Side-chain swaps in an antibody Fv directed at the PKD domain of human KIAA0319

Target, a PKD domain of the dyslexia-associated protein KIAA0319: RARAGGRHVLVLPNNSITLDGSRSTDDQRIVSYLWIRDGQSPAAGDVIDGSDHSVALQLTNLVEGVYTFHLRVTDSQGASDTDTATVEVQPD

Starting Fv: VH: QVQLQESGPGLVKPSQTLSLTCSFSGFSLSSSNQVVGWIRQPSGKGLEWLAHIKSNGDKNYNPSLKSRLTISKDTSKNQVSLKITSVTAADTAVYFCAHRFHQDRYYDYWGQGTLVTVSS VL: DIQMTQSTSSLSASVGDRVTITCRASQSIDMYLNWYQQKPGKAVKLLIYYTDFLQSGVPSRFSGSGSGTDYTLTISSLQQEDFATYFCQQSLELPWTFGQGTKLEIK

The site spans target strand residues that include Leu34, Trp35, Ile36, Arg37, His70 and Arg72, together with loop residues between Asp38 and His53. Numbering is sequential along each chain. Every structure and binding outcome described here is computed, not measured. Each step alters the working design, the best one so far, beginning with a starting Fv that has no reliable pose on the target.

Step 1 makes light Tyr50Trp in CDR-L2, where no contacts can yet be assigned. Placed in the working design, the swap shifts predicted binding unfavorably and is dropped. The pose stays uncertain, so contacts cannot explain the cost of the larger ring.

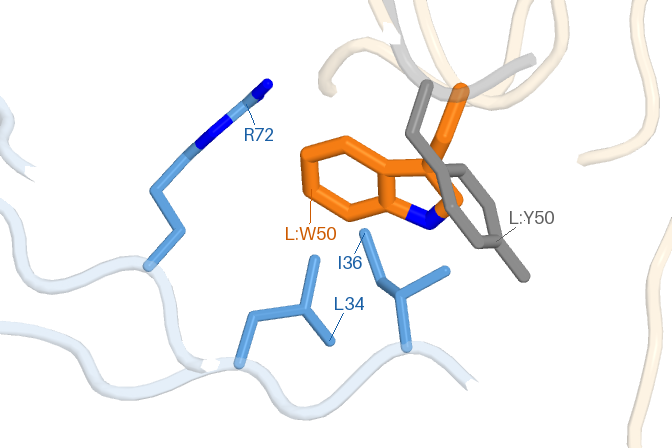
Light Tyr50Trp is shown with the old side chain in gray, the new one in orange, and target Leu34, Ile36 and Arg72 in blue. These views use one predicted model apiece and draw its polar contacts as dashes; the text goes by what most predictions agree on, which may be fewer bonds.

Step 2 makes heavy Gln103Asn, shortening a CDR-H3 amide that likewise has no assignable contacts. Where this swap is made, predicted affinity climbs, and it is kept. A defined pose emerges, with Asn103 resting against target Val47 and hydrogen bonding to the backbone of target Gly45 and Val47. The amide probably helps anchor CDR-H3 to this loop.

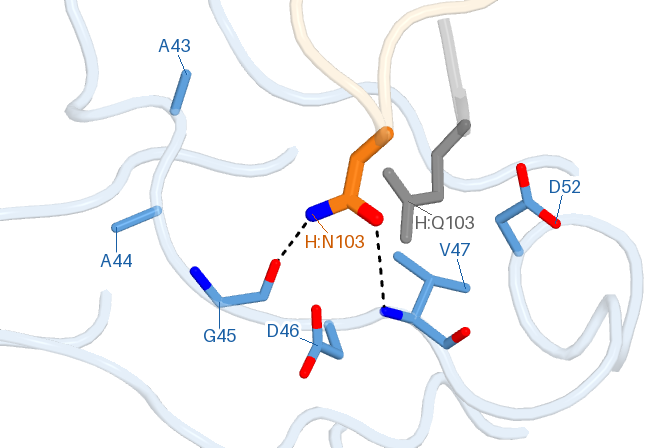
Heavy Gln103Asn is shown with target Ala43 through Val47 and Asp52.

Step 3 makes light Tyr50Val. The tyrosine lies against target Ile36, and its backbone hydrogen bonds to target Arg72. When evaluated, the swap neither helps nor hurts modelled binding, and tyrosine stays. Valine keeps the Ile36 contact, although the backbone bond disappears and light Phe53 leaves Arg72. A smaller nonpolar group apparently covers Ile36 adequately in this background.

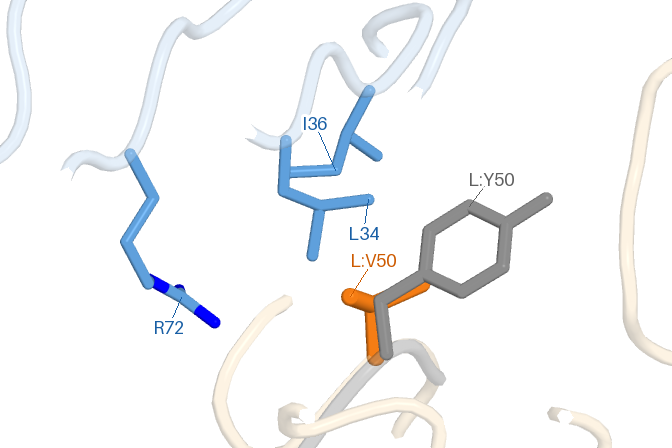
Light Tyr50Val is shown with target Leu34, Ile36 and Arg72.

Step 4 makes heavy Asp104Tyr/light Tyr32Lys. Asp104, in CDR-H3, forms a salt bridge with target Arg37, while Tyr32, in CDR-L1, touches target Leu34 and His53 and hydrogen bonds to the latter. In the working design, the pair shifts predicted binding very unfavorably and is discarded. No dependable pose remains. Removing the salt bridge and adding positive charge near an arginine-bearing surface are both plausible causes, which this step cannot separate.

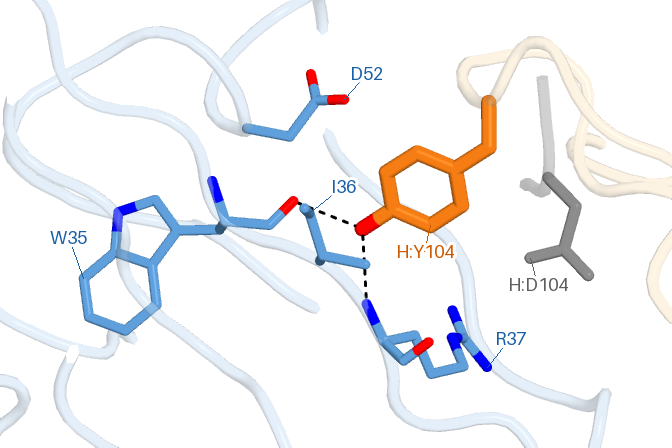
Heavy Asp104Tyr is shown with target Trp35, Ile36, Arg37 and Asp52.

Step 5 makes light Tyr32Gln/Tyr49His. Tyr32 contacts target Leu34 and His53, and the framework residue Tyr49 covers target Ile36 while hydrogen bonding to the backbone of target Gly39. With these swaps, expected affinity falls steeply, and neither is retained. The Fv no longer settles into a clear position. Smaller polar groups may cover the hydrophobic strand residues poorly, though neither swap can be blamed alone.

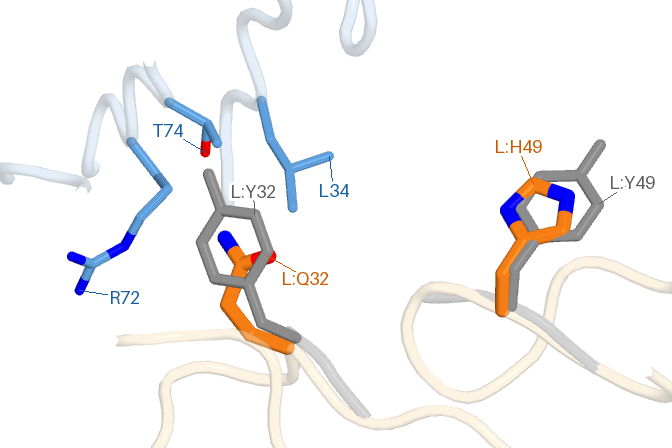
Light Tyr32Gln/Tyr49His is shown with target Leu34, Arg72 and Thr74, the old binder overlaid on the new pose.

Step 6 makes light Thr51Glu/Phe53Asn in CDR-L2. Thr51 grazes target Arg72, and Phe53 lies across target Ile36, His70 and Arg72. On evaluation, the pair badly hurts computed binding and is rejected. The pose becomes indeterminate. An acid near Arg72 might seem complementary, but any such benefit is outweighed, possibly by loss of the phenyl ring.

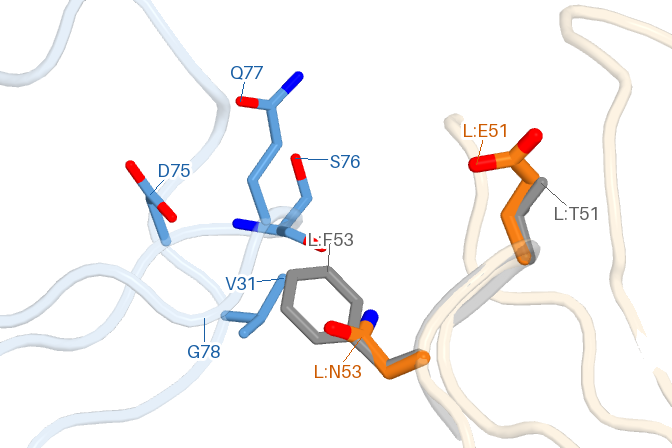
Light Thr51Glu/Phe53Asn is shown with target Val31 and Asp75 through Gly78, the old binder overlaid on the new pose.

Step 7 makes heavy Asn103Gln/light Tyr32Glu. Asn103 holds the target loop at Gly45 and Val47, and Tyr32 meets target Leu34 and His53. Introduced together, the swaps shift predicted binding favorably, and both enter the working design. Gln103 lies against target Arg37 and Val47 and bonds to the backbone of target Ala43, while Glu32 preserves the tyrosine's contacts, including the His53 hydrogen bond. Heavy His102 loses a bond to target Asp46, and light Phe53 leaves target Arg72. Since heavy 103 has reverted, light Glu32 alone distinguishes this design from the start and accounts for the gain over it. Its carboxylate may be a better partner for the histidine.

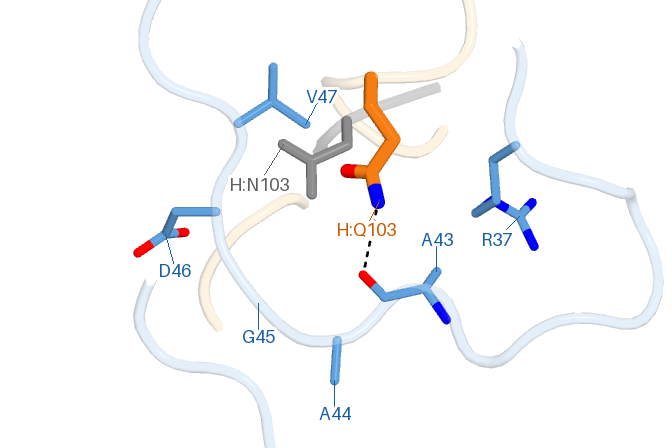
Heavy Asn103Gln is shown with target Arg37 and Ala43 through Val47.

Step 8 makes heavy Lys59Ile/heavy Phe101Ile/light Asp30Leu. Phe101, in CDR-H3, rests on target Ala43, whereas Lys59 in CDR-H2 and Asp30 in CDR-L1 have no lasting contact. Where these swaps are made, modelled affinity climbs, and all are carried forward. Ile101 stays on Ala43, Leu30 brushes target Ser32, and Ile59 still finds no partner. Heavy Gln103 trades its contacts with target Arg37 and Ala43 for a bond to the backbone of target Trp35. CDR-H3 may now sit better, but this step does not apportion the gain.

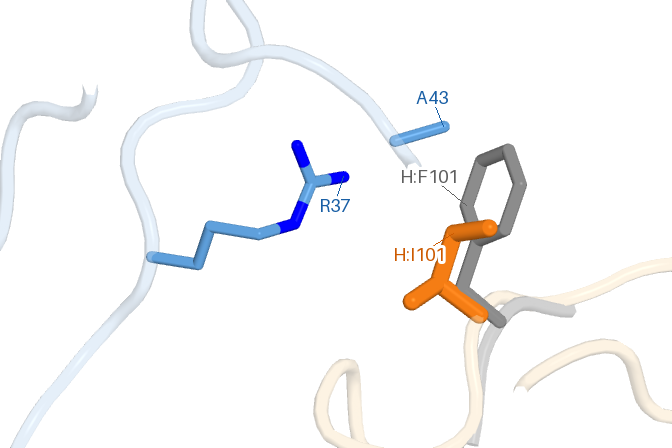
Heavy Phe101Ile is shown with target Arg37 and Ala43.

Step 9 makes light Tyr50Leu. The tyrosine now spans target Leu34 and Ile36, with its backbone bonded to target Arg72. Evaluation indicates that the swap hurts predicted binding, so it is dropped. Leucine retains Ile36 and the backbone bond but misses Leu34. Elsewhere, heavy Gln103 moves from target Trp35 and Val47 to Gly45, light Glu32 loses its bond to target His53, and heavy Arg105 gains a salt bridge with target Asp52. The ring's reach to Leu34 may be what matters, since valine was tolerated when tyrosine lacked that contact.

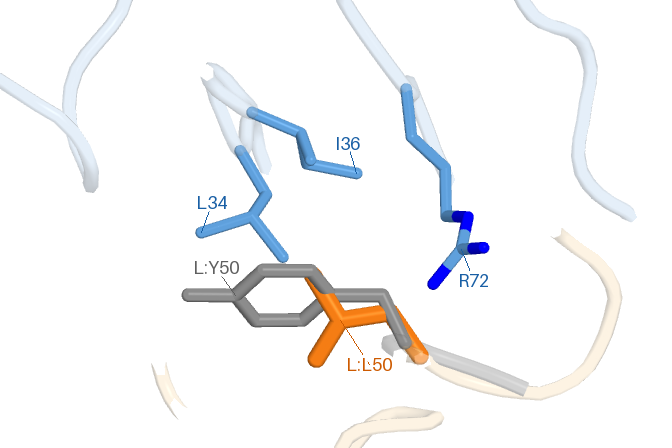
Light Tyr50Leu is shown with target Leu34, Ile36 and Arg72.

Step 10 makes heavy Arg105Asn/light Asp52Arg. Arg105, in CDR-H3, leans on and hydrogen bonds to target His53, and Asp52, in CDR-L2, forms a salt bridge with target Arg72. Placed in the working design, the pair shifts computed binding sharply for the worse and is discarded. No trustworthy pose results. Repulsion between light Arg52 and target Arg72 is a likely contributor, although shortening heavy 105 could matter too.

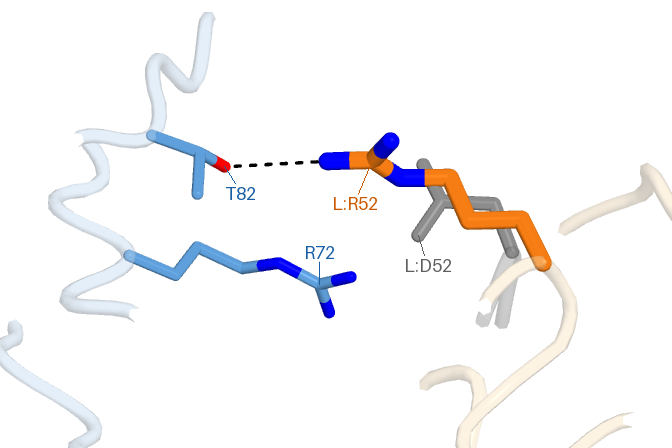
Light Asp52Arg is shown with target Arg72 and Thr82.

Step 11 makes heavy Tyr106Arg in CDR-H3, where the tyrosine only skims target Arg37. With this swap, predicted affinity slips, and tyrosine is retained. Arg106 bonds to the backbone of Arg37, heavy Asn33 exchanges target Ala43 for Asp46, and heavy Gln34 picks up the Ala43 backbone. However, the bonds from heavy Gln103 to target Trp35 and from light Glu32 to target His53 vanish, and the new contacts apparently do not repay that loss.

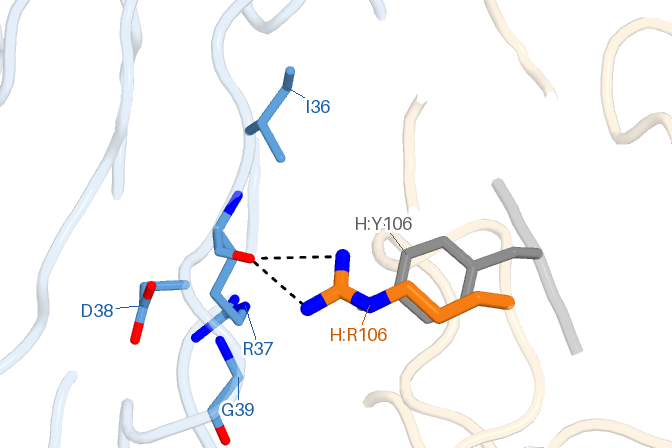
Heavy Tyr106Arg is shown with target Ile36 through Gly39.

Step 12 makes light Phe53Glu, replacing a ring that covers target Ile36 and His70. When evaluated, the swap greatly hurts expected binding and is rejected. The Fv cannot be placed reliably. Together with the asparagine in step 6, this suggests that the position needs nonpolar surface, even with target Arg72 nearby.

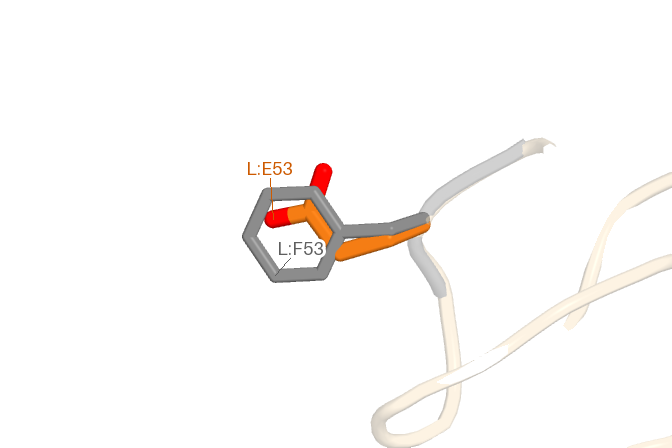
Light Phe53Glu is shown with the old binder overlaid on the new pose and no target residue near enough to draw.

Step 13 makes light Tyr50Glu, at the residue that spans target Leu34 and Ile36 and bonds through its backbone to target Arg72. In the working design, the swap shifts modelled binding very unfavorably and is set aside. The pose is again unresolved. Burying a carboxylate against aliphatic side chains is costly, which probably explains why glutamate fares much worse than valine or leucine.

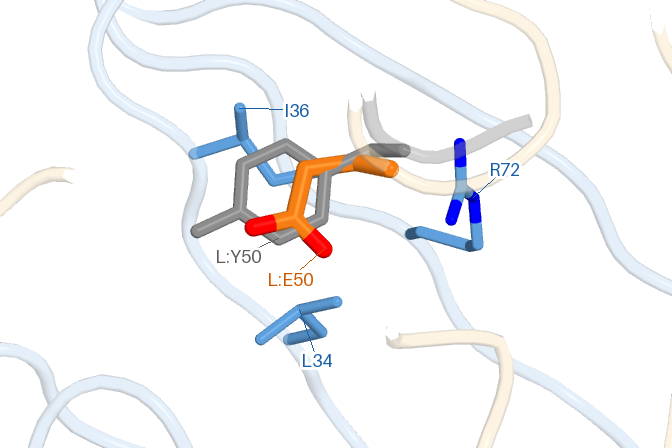
Light Tyr50Glu is shown with target Leu34, Ile36 and Arg72.

Step 14 makes heavy Ile101Phe, restoring the original residue where isoleucine touches target Ala43. Where this reversion is made, computed affinity slips, so isoleucine stays. Phenylalanine still meets Ala43, and heavy His102 gains contacts with target Asp46 and Val47. Hydrogen bonds are lost from heavy Asn33 to target Gly45, heavy Gln103 to target Trp35, and light Glu32 to target His53. This isolates Ile101 as a useful part of step 8, perhaps because a bulkier ring displaces neighboring loops.

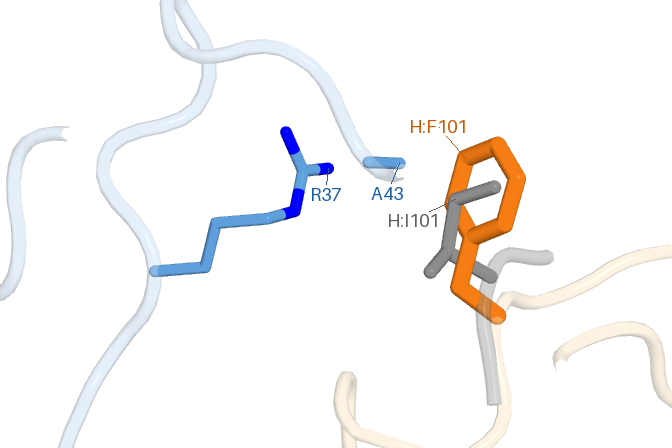
Heavy Ile101Phe is shown with target Arg37 and Ala43.

Step 15 makes heavy Gln34Arg/His102Thr, in CDR-H1 and CDR-H3 respectively, where neither residue has a persistent target contact. On evaluation, the pair helps predicted binding and is adopted. Arg34 just reaches target Ala43, and Thr102 has no stable partner. These contacts do not explain the gain, and neither swap can be credited alone.

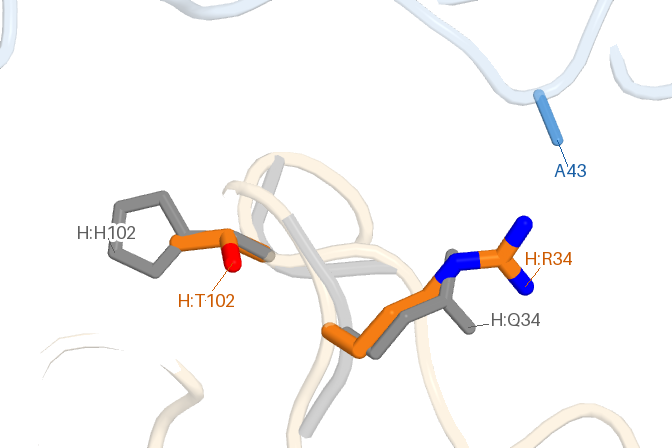
Heavy Gln34Arg/His102Thr is shown with target Ala43.

Step 16 makes heavy Ile101Tyr, again replacing the isoleucine on target Ala43. Placed in the working design, it shifts expected binding unfavorably and is dropped. Tyrosine keeps the Ala43 contact, but heavy Gln103 moves from target Trp35 and Asp52 to Arg37 and Ala43, and heavy Asn33 loses its bond to target Gly45. The resemblance to step 14 suggests that an aromatic ring here disturbs the surrounding hydrogen bonds.

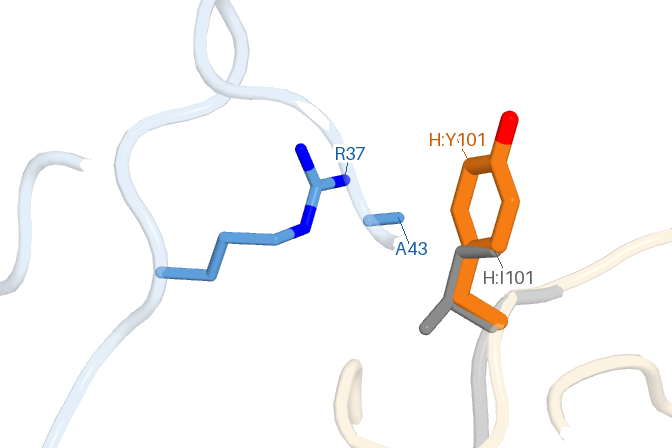
Heavy Ile101Tyr is shown with target Arg37 and Ala43.

Step 17 makes light Leu92Arg in CDR-L3, where leucine has no consistent target contact. With this swap, predicted affinity climbs slightly, and it is kept. Arg92 makes only glancing contact with target His53, too little to establish a reason.

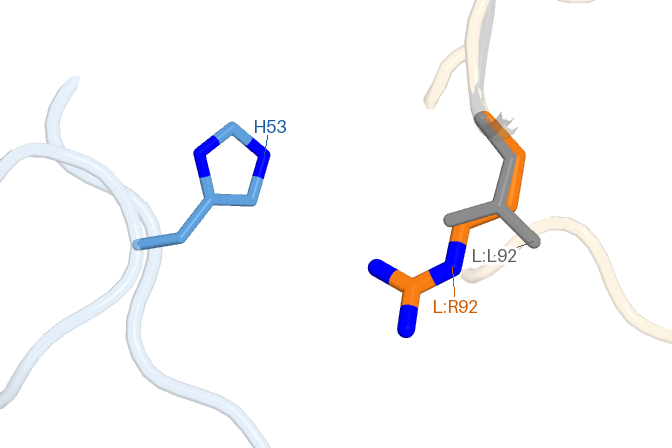
Light Leu92Arg is shown with target His53.

The best design overall carries heavy Gln34Arg/Lys59Ile/Phe101Ile/His102Thr and light Asp30Leu/Tyr32Glu/Leu92Arg. It has a well-defined modelled interface and is predicted to bind far better than the start.

Final Fv: VH: QVQLQESGPGLVKPSQTLSLTCSFSGFSLSSSNRVVGWIRQPSGKGLEWLAHIKSNGDINYNPSLKSRLTISKDTSKNQVSLKITSVTAADTAVYFCAHRITQDRYYDYWGQGTLVTVSS VL: DIQMTQSTSSLSASVGDRVTITCRASQSILMELNWYQQKPGKAVKLLIYYTDFLQSGVPSRFSGSGSGTDYTLTISSLQQEDFATYFCQQSRELPWTFGQGTKLEIK

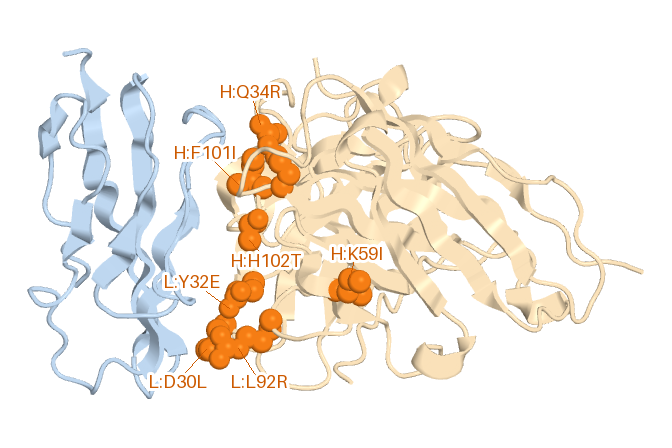
The whole final complex is shown with the target in pale blue, the binder in pale orange, and side chains that differ from the start as orange spheres.

For this target, the predictions favor aromatic cover over the strands, with light Tyr49, Tyr50 and Phe53 gathered around target Ile36 and extending to Leu34 and His70. They favor acids around that patch: heavy Asp104 pairs with target Arg37, light Asp52 pairs with target Arg72, and light Glu32 hydrogen bonds to target His53. The case for the salt bridges is less direct, since each was removed only alongside another swap. Light Met31 adds packing against target Arg72, and heavy Arg105 also engages target His53.

Along the target loop, the predictions favor a compact nonpolar residue at heavy 101 against target Ala43, surrounded by neutral hydrogen-bonding side chains. Heavy Ser32 bonds to target Asp46, heavy Asn33 to the backbone of target Ala43 and Gly45, and heavy Gln103 to the backbone of target Trp35. The predictions disfavor acids at light 50 and 53, aromatic rings at heavy 101, arginine at heavy 106, and probably positive charge at light 32 and 52. They also weigh against new contacts that come at the expense of the hydrogen bonds to target Trp35 and His53.